The target is a DegT/DnrJ/EryC1/StrS family aminotransferase.

Target sequence: MEKIPVFAPHIHIDTLKHLTDALNIGWLGMGAITKEFEERIATFLGLDNRYVVATNTGTSALHLALRVAGIGPGDEVITPSFNYVADHQAIRMTGANVVMCDIRDDNLGIDCEKAELLITEKTKVIIPLHFAGIPCDQTGVYQLAEKYGLRVIEDAMHAFGTTINKRKMGSYGDITCFSFDPVKIITSIDGGCVVVNSLEEVQRLHRMRLLGVDKDTTERYKNQVRHVFLET

Starting minibinder sequence: SPPFTEFQLQKIALEAFMAIIDMEAEGADEEGERNIEAAARFLQRVNSVIRNGEEATADDIRRMLDEAGVSEDFRRRIEAVIRKFQ

This is the structural model for those sequences.
């Protein structure tokens, strides 16, 4: 009786071969336009030692950002209680638990004093939302992240091009997610991106894109976001 | 003149997309909103050509610009890309 490898769904030699083939064939072969897009977005944002990775949608940007931050089952992610359904879905797709935090009245962003009370040893990520392009309390969020060793994933899906203190949103911070889908400004473009601080994270995002993680997220999310903002 | 390759069509689409981003960043008054909508209609047409594997010549792209009613600034931007391929 032959044993079937239990480890086939994990990272096996075949997965490493696919990553190696992508590097050798030239990720650039299909992606020359994608690379130019990423570079032009980086230039538009005025990035310095921060990198853009394009995704199929804003929702897949958030899901991939959570994965690159190492989020998985048993982890907790703090997100504002008033948020887009897609954010909760992206967290759940990793197997992590959503921890909802009350918002402030003045900007509808996460209340950092209340978020602090929710932090536990399982808390790995806080996701502030720039709701409708209105900046949240970024200073408070990053102070919490520094104090407790959290990653910050800024949901800036509706804030691309927003400037805070003469700096474009996404040009600073930890991880920033943008959306270019039709609910924002352009009905003909589905897409998003993740802005990260390290080439190692870029490579991890590229591998997830190659493995189809981006596509699976997009298919699960599509009908919810389009319904909220666009009329047929 | 021969049809554009898929890569050339993608370059045209990317330029249209970046032009829309630039117009959005400038802030939109009523005229600006009309210009963004026209540019978006053009981009939709080019994306449709790419997705369907259809062919488009420079004259076809110019016709799409006309039909969308794009601003003169946007037209000049797209024409600059077209001329690089001619």
């Amino acid at each position: 009786m032959e044993k079937i490898p239990v480890f086939a769904p994990h990272i096996h030699i075949d997965t490493l071969k696919h990553l190696t083939d992508a590097l050798n064939i030239g990720w650039l072969g299909m992606g020359a336009i994608t690379k130019e897009f990423e570079e032009r977005i980086a230039t538009f944002l005025g990035l310095d030692n921060r990198y853009v990775v394009a995704t199929n949608t804003g929702t897949s940007a958030l899901h991939l950002a959570l994965r690159v931050a190492g989020i998985g089952p048993g982890d907790e992610v703090i997100t504002p209680s008033f948020n887009y359904v897609a954010d909760h879905q992206a967290i759940r797709m990793t197997g992590a638990n959503v921890v909802m935090c009350d918002i402030r009245d003045d900007n509808l962003g996460i209340d950092c004093e209340k978020a602090e009370l929710l932090i536990t040893e399982k808390t790995k990520v806080i996701i502030p939302l720039h709701f409708a392009g209105i900046p949240c309390d970024q200073t408070g969020v990053y102070q919490l992240a520094e104090k407790y060793g959290l990653r910050v994933i800024e949901d800036a899906m509706h804030a691309f091009g927003t400037t805070i203190n003469k700096r474009k949103m996404g040009s600073y911070g930890d991880i920033t997610c943008f959306s270019f889908d039709p609910v924002k400004i352009i009905t003909s473009i589905d897409g998003g991106c993740v802005v990260v601080n390290s080439l190692e994270e870029v490579q991890r995002l590229h591998r997830m894109r190659l493995l189809g993680v981006d596509k699976d997220t997009t298919e699960r999310y599509k009908n919810q976001v389009r319904h909220v903002f666009l009329e047929t | 003149s021969p049809p554009f390759t898929e890569f050339q069509l993608q370059k045209i689409a990317l330029e249209a997309f970046m032009a829309i981003i630039d117009m959005e960043a400038e802030g939109a008054d009523e005229e600006g909103e009309r210009n963004i909508e026209a540019a978006a209609r053009f981009l939709q047409r080019v994306n449709s050509v790419i997705r369907n594997g259809e062919e488009a010549t420079a004259d076809d792209i110019r016709r799409m610009l006309d039909e969308a009613g794009v601003s003169e600034d946007f037209r000049r931007r797209i024409e600059a890309v077209i001329r690089k391929f001619q």

All structures and binding outcomes described here are computed, not measured.

The first round applies p.Phe17Tyr to the starting binder, which serves as the template until a variant outperforms it. Phe17, on the binder's first helix, nestles among the target's Phe37, Phe180, Ile186 and Ile189. Were the binder to take on this mutation, the predicted result would be weaker binding. In a shifted pose, Tyr17 hydrogen-bonds to the backbone of target Asp190 but keeps its packing only with Phe37. The new bond apparently does not repay the lost hydrophobic contact in this setting.

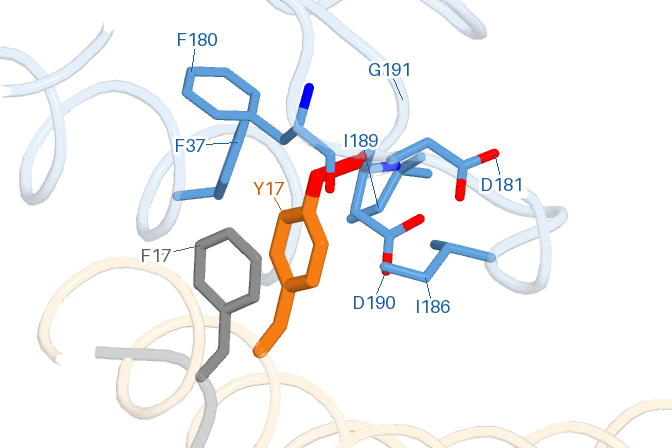
The p.Phe17Tyr site, with the old side chain in gray, the new one in orange, and target residues including Phe37, Phe180 and Asp190 in blue. Throughout, dashed lines are the polar contacts of just the one model drawn; the text follows the consensus of the predictions, so the two can differ.

Round two pairs p.Phe7Val with p.Lys11Leu. Both original residues rest against target Ile33, and Lys11 also lies along target Glu36, forming a salt bridge. Summary for the pair: a predicted setback. The binder shifts, Val7 only grazes Ile33, and Leu11 keeps Ile33 but loses Glu36. Either the reduced packing or the missing charge pair could be responsible.

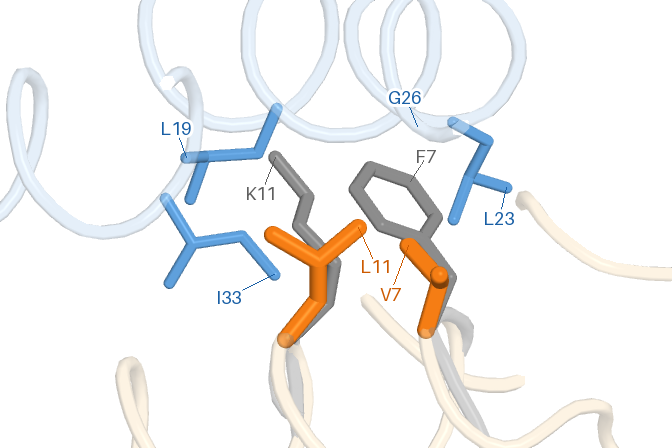
Mutations p.Phe7Val and p.Lys11Leu near target Leu19, Leu23 and Ile33, with the old binder overlaid on the new pose.

Round three combines p.Ile20Val and p.Glu24Ala. In the template, Ile20 touches target Ile186, and Glu24 touches target Ile185. The pair is predicted to make the binder neither tighter nor looser. Neither smaller residue holds a lasting contact, and binder Phe17 leaves Ile186 as the pose moves. These contacts may be worth little, or removing a charge beside a nonpolar surface may offset their loss. The template stays unchanged.

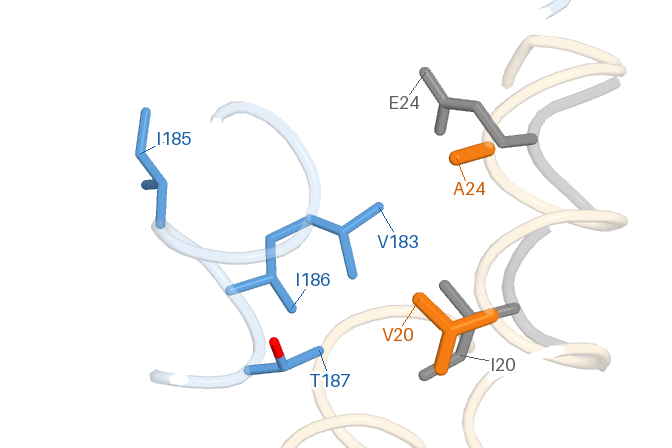
Mutations p.Ile20Val and p.Glu24Ala with target Val183, Ile185, Ile186 and Thr187.

Round four tries p.Met18Ala with p.Glu24Trp. Binder Met18 leans on target Arg40, while Glu24 meets target Ile185. Were the binder to adopt both, the expected result would be a large loss of binding. The variant cannot be placed reliably on the target, so no contacts explain the result. Alanine may leave a gap, or tryptophan may be too bulky for its site.

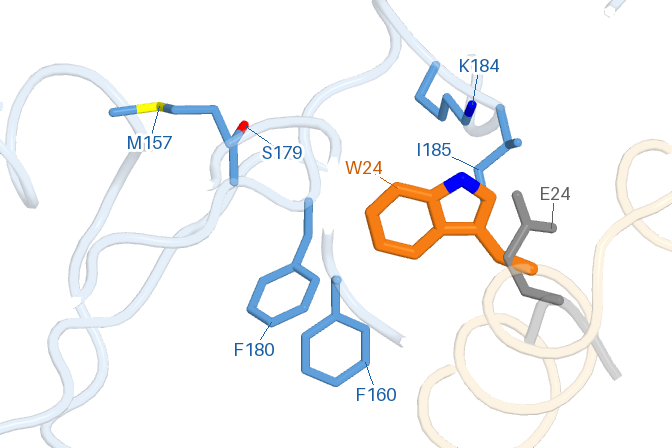
The p.Glu24Trp site with target Phe160, Phe180, Lys184 and Ile185.

Round five tests p.Phe17Trp, replacing the ring that sits among target Phe37, Phe180, Ile186 and Ile189. In summary, the prediction is a setback. Trp17 retains Phe37 and Phe180, reaches target Leu19, Trp27 and Ile41, and hydrogen-bonds to the Leu19 backbone. Binder Phe7 also picks up target Ala32. However, the pose moves and position 17 loses Ile186 and Ile189, suggesting that the larger ring finds its new partners at the expense of a better fit.

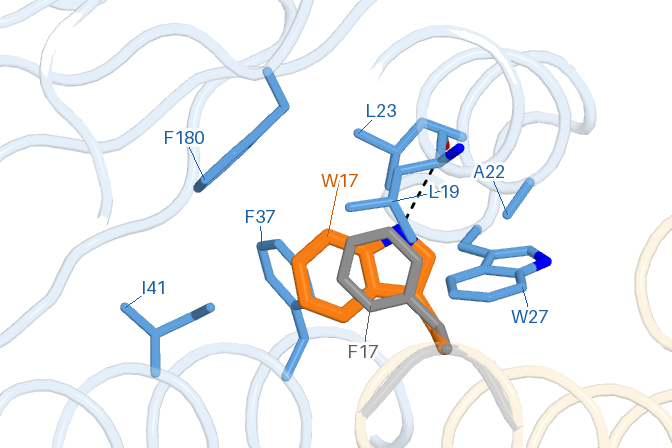
Mutation p.Phe17Trp among target Leu19, Trp27, Phe37 and Phe180, with the old binder overlaid on the new pose.

Round six introduces p.Leu14Trp and p.Met18Tyr. Binder Leu14 lies against target Glu36 and Phe37, and Met18, a helical turn away, against target Arg40. Together these mutations are predicted to make a much looser binder than the template. No dependable bound arrangement emerges. Large aromatic rings on adjacent turns may prevent the helix from settling onto the target, though neither can be blamed individually.

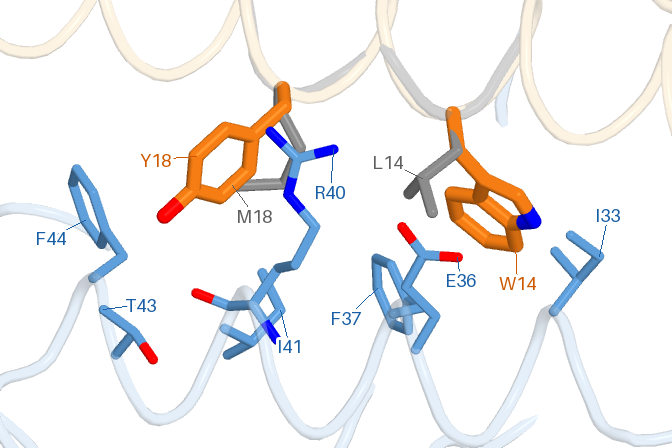
Mutations p.Leu14Trp and p.Met18Tyr superimposed on the template's pose, beside target Glu36, Phe37 and Arg40.

Round seven joins p.Phe17Tyr to p.Ile21Trp. Binder Phe17 occupies the patch around target Phe37 and Phe180, and Ile21 touches target Phe44 and Phe160. Were the binder to carry both, predicted binding would fall sharply. Its position on the target is too uncertain to interpret. Since p.Phe17Tyr alone costs less on this template, tryptophan probably adds to the damage, perhaps by crowding the target's rings.

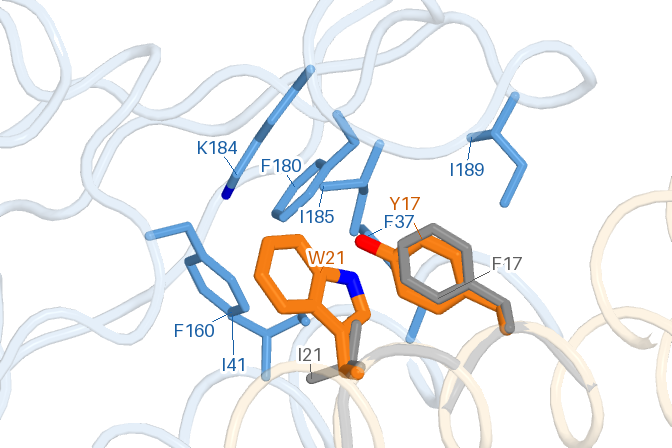
Mutations p.Phe17Tyr and p.Ile21Trp superimposed on the template's pose, near target Phe37, Phe160 and Phe180.

Round eight makes p.Glu24Lys, reversing the charge of the binder residue beside target Ile185. Summary for this mutation: a predicted improvement. Lys24 has no persistent partner, but the pose adjusts so that binder Gln10 hydrogen-bonds to target Ser188, while binder Ala13 and Leu14 meet target Ile186. The benefit therefore seems indirect, perhaps arising from altered electrostatics that let the helix sit differently. This variant becomes the template, and Lys24 is carried forward.

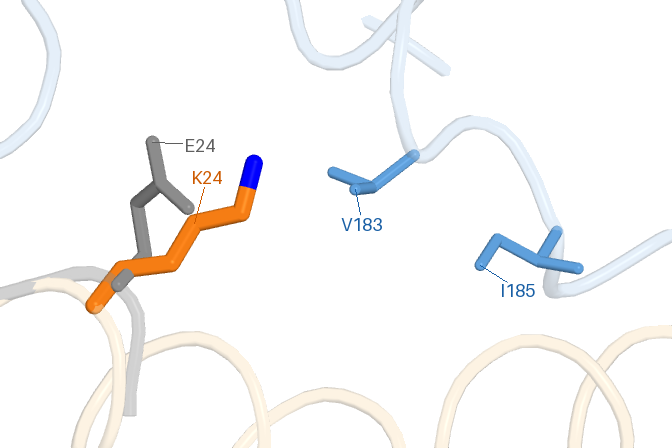
Mutation p.Glu24Lys with target Val183 and Ile185.

Round nine combines p.Phe17Met and p.Arg51Gln. Binder Phe17 now contacts target Phe37 and Phe180, while Arg51, on the binder's second helix, rests on target Thr187 and hydrogen-bonds to it. The pair is expected to make the binder looser than the template. Met17 keeps both aromatic partners, but Gln51 lets go of the target. The shifted pose brings binder Met18 to Phe37 and binder Ile21 to Phe180, while sacrificing contacts that include the Gln10 bond to target Ser188. Losing either the aromatic ring or the arginine's reach could account for the decline.

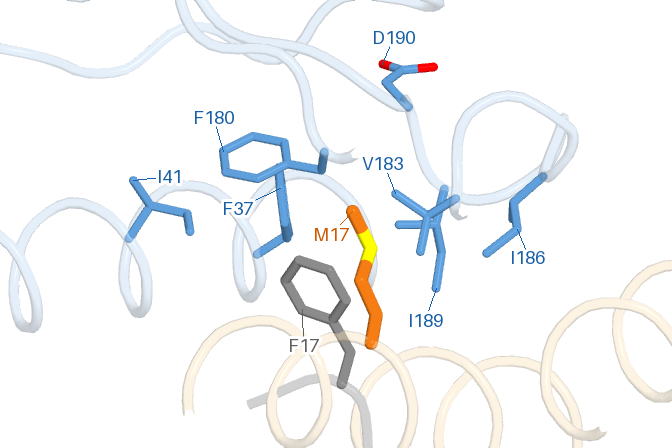
The p.Phe17Met site with target residues including Phe37, Ile41 and Phe180.

Round ten tests p.Glu15Gln, at a binder residue that forms a salt bridge with target Arg40. Were the binder to take this on, the computed result would be a large loss of binding. Gln15 still hydrogen-bonds to Arg40, and binder Leu43 gains target Ile186, but the contacts acquired in round eight disappear. Glutamine is nearly the same size as glutamate, so the comparison points to the negative charge as the feature that matters.

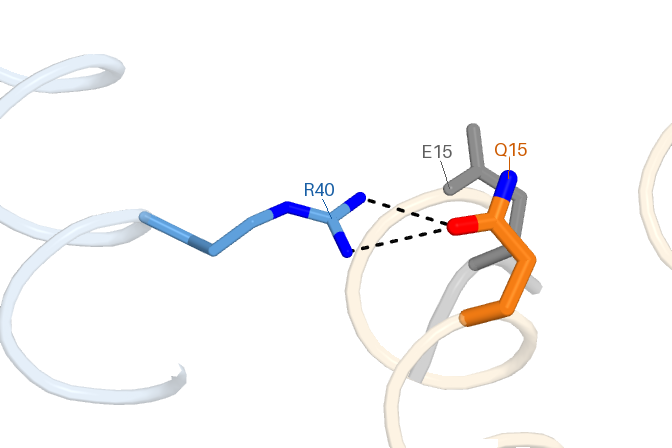
Mutation p.Glu15Gln opposite target Arg40.

Round eleven pairs p.Lys24Arg with p.Arg51Glu. Binder Lys24 has no regular contact, whereas Arg51 packs and hydrogen-bonds with target Thr187. In summary, the predicted change is neutral, and the template is retained. Arg24 just brushes target Val183, and Glu51 scarcely reaches Thr187. Binder Gln10 loses target Ser188, and binder Leu14 and Asn47 lose target Ile186. Unless the mutations compensate for each other, these contacts appear dispensable.

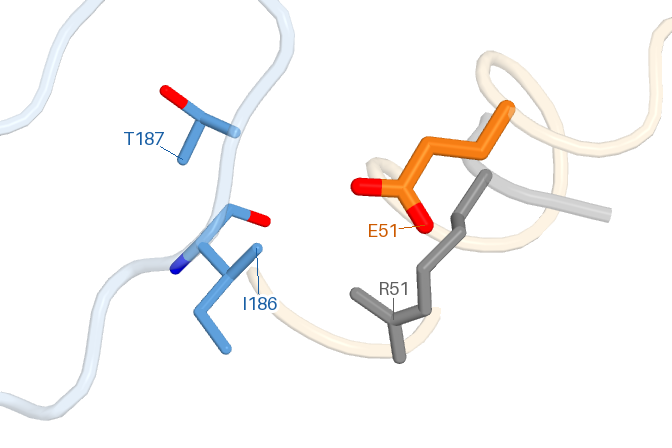
The p.Arg51Glu site with target Ile186 and Thr187.

Round twelve applies p.Ile20Ala to a binder residue with no stable target contact in the current template. The mutation is predicted to make a looser binder. Ala20 does touch target Ile186, but in a different binding pose. The contacts leave the loss unexplained, although isoleucine may help maintain the template's arrangement indirectly.

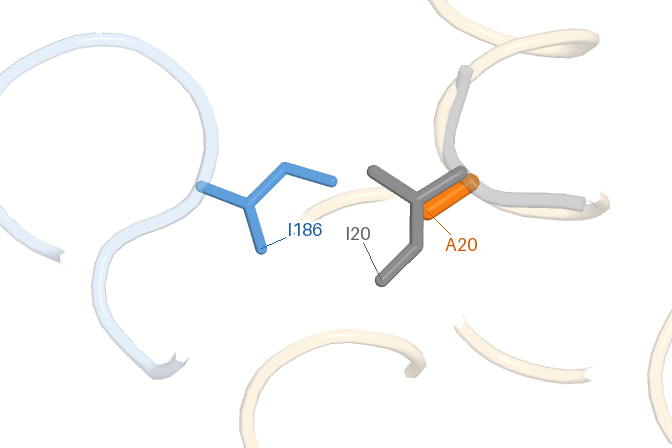
Mutation p.Ile20Ala beside target Ile186, with the old binder overlaid on the new pose.

Round thirteen combines p.Ile20Ala with p.Arg77Gln. Binder Ile20 lacks a consistent partner, and Arg77, on the binder's fourth helix, sits near the likewise positive target Arg40. Were the binder to accept both, modelled binding would weaken. Gln77 is clear of the target, and Ala20 skims target Leu19. The pose shifts, the round-eight contacts vanish, and binder Glu15 approaches the negative target Glu36. Any relief of repulsion at position 77 seems insufficient to make up for alanine at position 20.

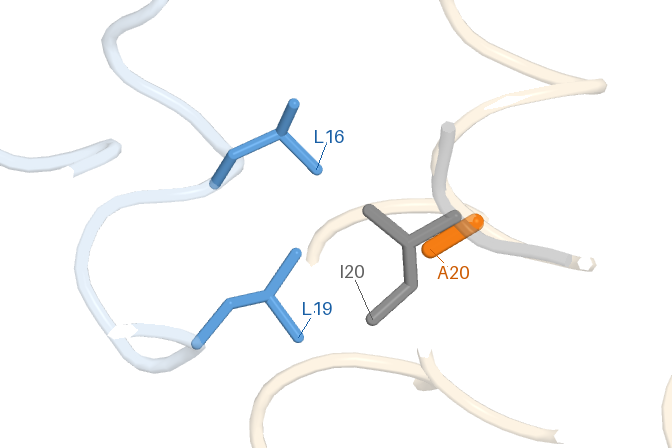
The p.Ile20Ala site near target Leu16 and Leu19, with the old binder overlaid on the new pose.

Round fourteen introduces p.Leu14Gln and p.Leu43Lys. Binder Leu14 is surrounded by target Ile33, Glu36, Phe37 and Ile186, while Leu43, on the binder's second helix, touches target Ile185. Summary for the pair: a major predicted setback. The complex has no trustworthy structure to inspect. A plausible cause is the cost of stripping water from polar or charged groups to set them against a mostly hydrophobic surface, which could apply at either position.

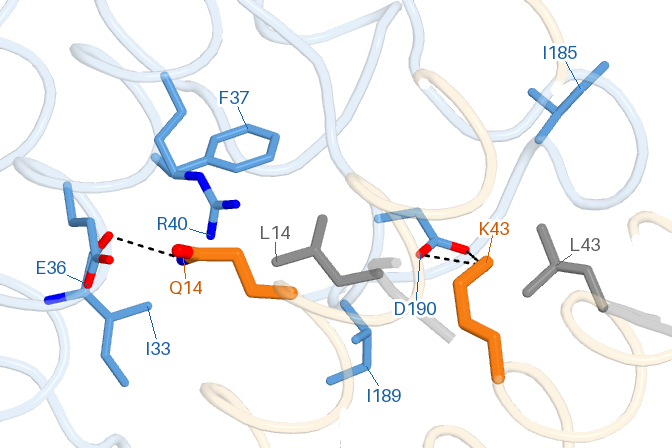
Mutations p.Leu14Gln and p.Leu43Lys with target Ile33, Glu36, Phe37 and Ile185.

Round fifteen makes p.Lys11Glu. Binder Lys11 runs along target Ile33 and Glu36 and forms a salt bridge with the latter. The mutation is expected to make the binder far looser than the template. Glu11 puts a negative charge near Glu36, the pose moves, and the round-eight contacts are lost. Replacing attraction with repulsion is the likely cause, consistent with the setback when this bridge disappears in round two.

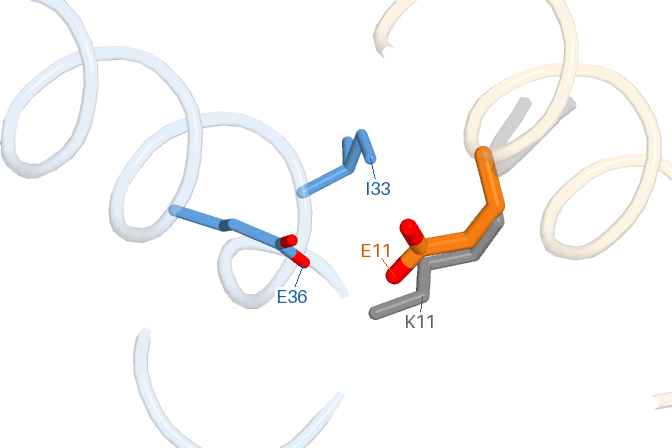
Mutation p.Lys11Glu beside target Ile33 and Glu36.

Round sixteen pairs p.Phe17Tyr with p.Asp22Glu. Binder Phe17 sits against target Phe37 and Phe180, and Asp22 only just reaches target Phe44. Were the binder to take on both, the predicted result would be improved binding, so both enter the template. Tyr17 hydrogen-bonds to the backbone of target Asp190, this time keeping Phe180 as well as Phe37, and the longer Glu22 lies against Phe44. In the adjusted pose, binder Met18 gains target Phe37 and Ile41, and binder Ile21 trades Phe44 for Phe37. Binder Gln10 and Leu14 release target Ser188 and Ile186, respectively. Tyrosine may pay off when it can form its bond without surrendering aromatic packing, but Lys24 and Glu22 are both absent in round one, so the credit cannot be assigned to one mutation.

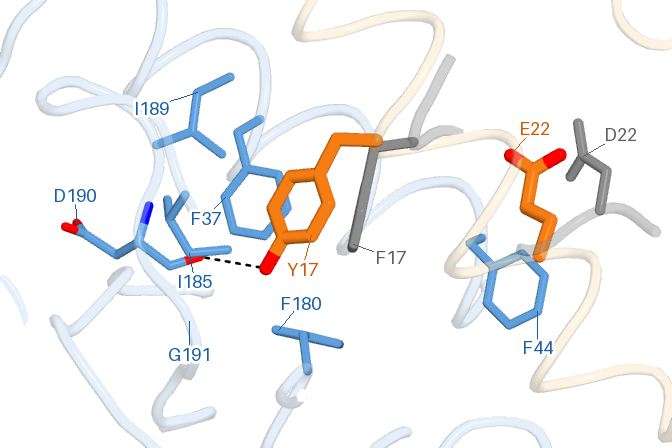
Mutations p.Phe17Tyr and p.Asp22Glu with target Phe37, Phe44, Phe180 and Asp190.

The best design overall carries p.Phe17Tyr, p.Asp22Glu and p.Glu24Lys. It is predicted to bind far better than the starting binder, and its interface is modelled with confidence.

Final sequence: SPPFTEFQLQKIALEAYMAIIEMKAEGADEEGERNIEAAARFLQRVNSVIRNGEEATADDIRRMLDEAGVSEDFRRRIEAVIRKFQ

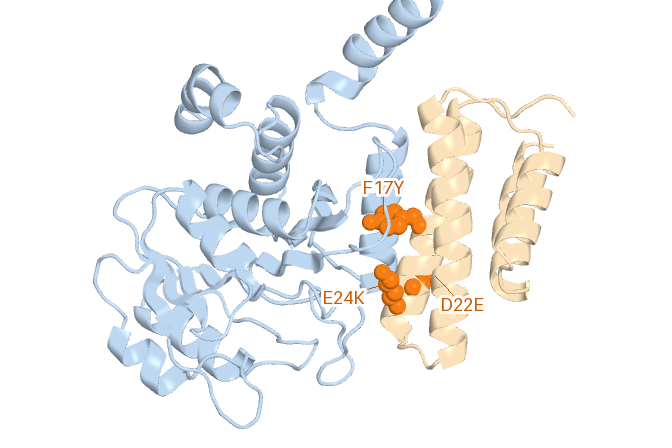
The whole final complex, with the target in pale blue, the binder in pale orange, and side chains that differ from the start as orange spheres.

For this target, the predictions favor a binder whose first helix lays a closely fitting hydrophobic face across target Ile33, Phe37, Ile41, Phe44, Phe160 and Phe180. Binder Phe7, Leu14, Met18, Ile21 and Ala25 supply that face, together with a single aromatic ring at position 17. Tyrosine is favored there in the company of binder Glu22, which reaches target Phe44, and binder Lys24, which ends up against target Pro182. Matching charges complete the interface: a positive side chain at binder position 11 for target Glu36, and a negative one at position 15 for target Arg40. At position 24, lysine is preferred to glutamate.

The predictions disfavor reversing the charge at binder position 11, neutralizing position 15, placing tryptophan at 17, or trimming Ile20 to alanine. On the less direct evidence of paired mutations, they also discourage bulky aromatics at 14, 18, 21 and 24, and polar replacements for Leu14 and Leu43.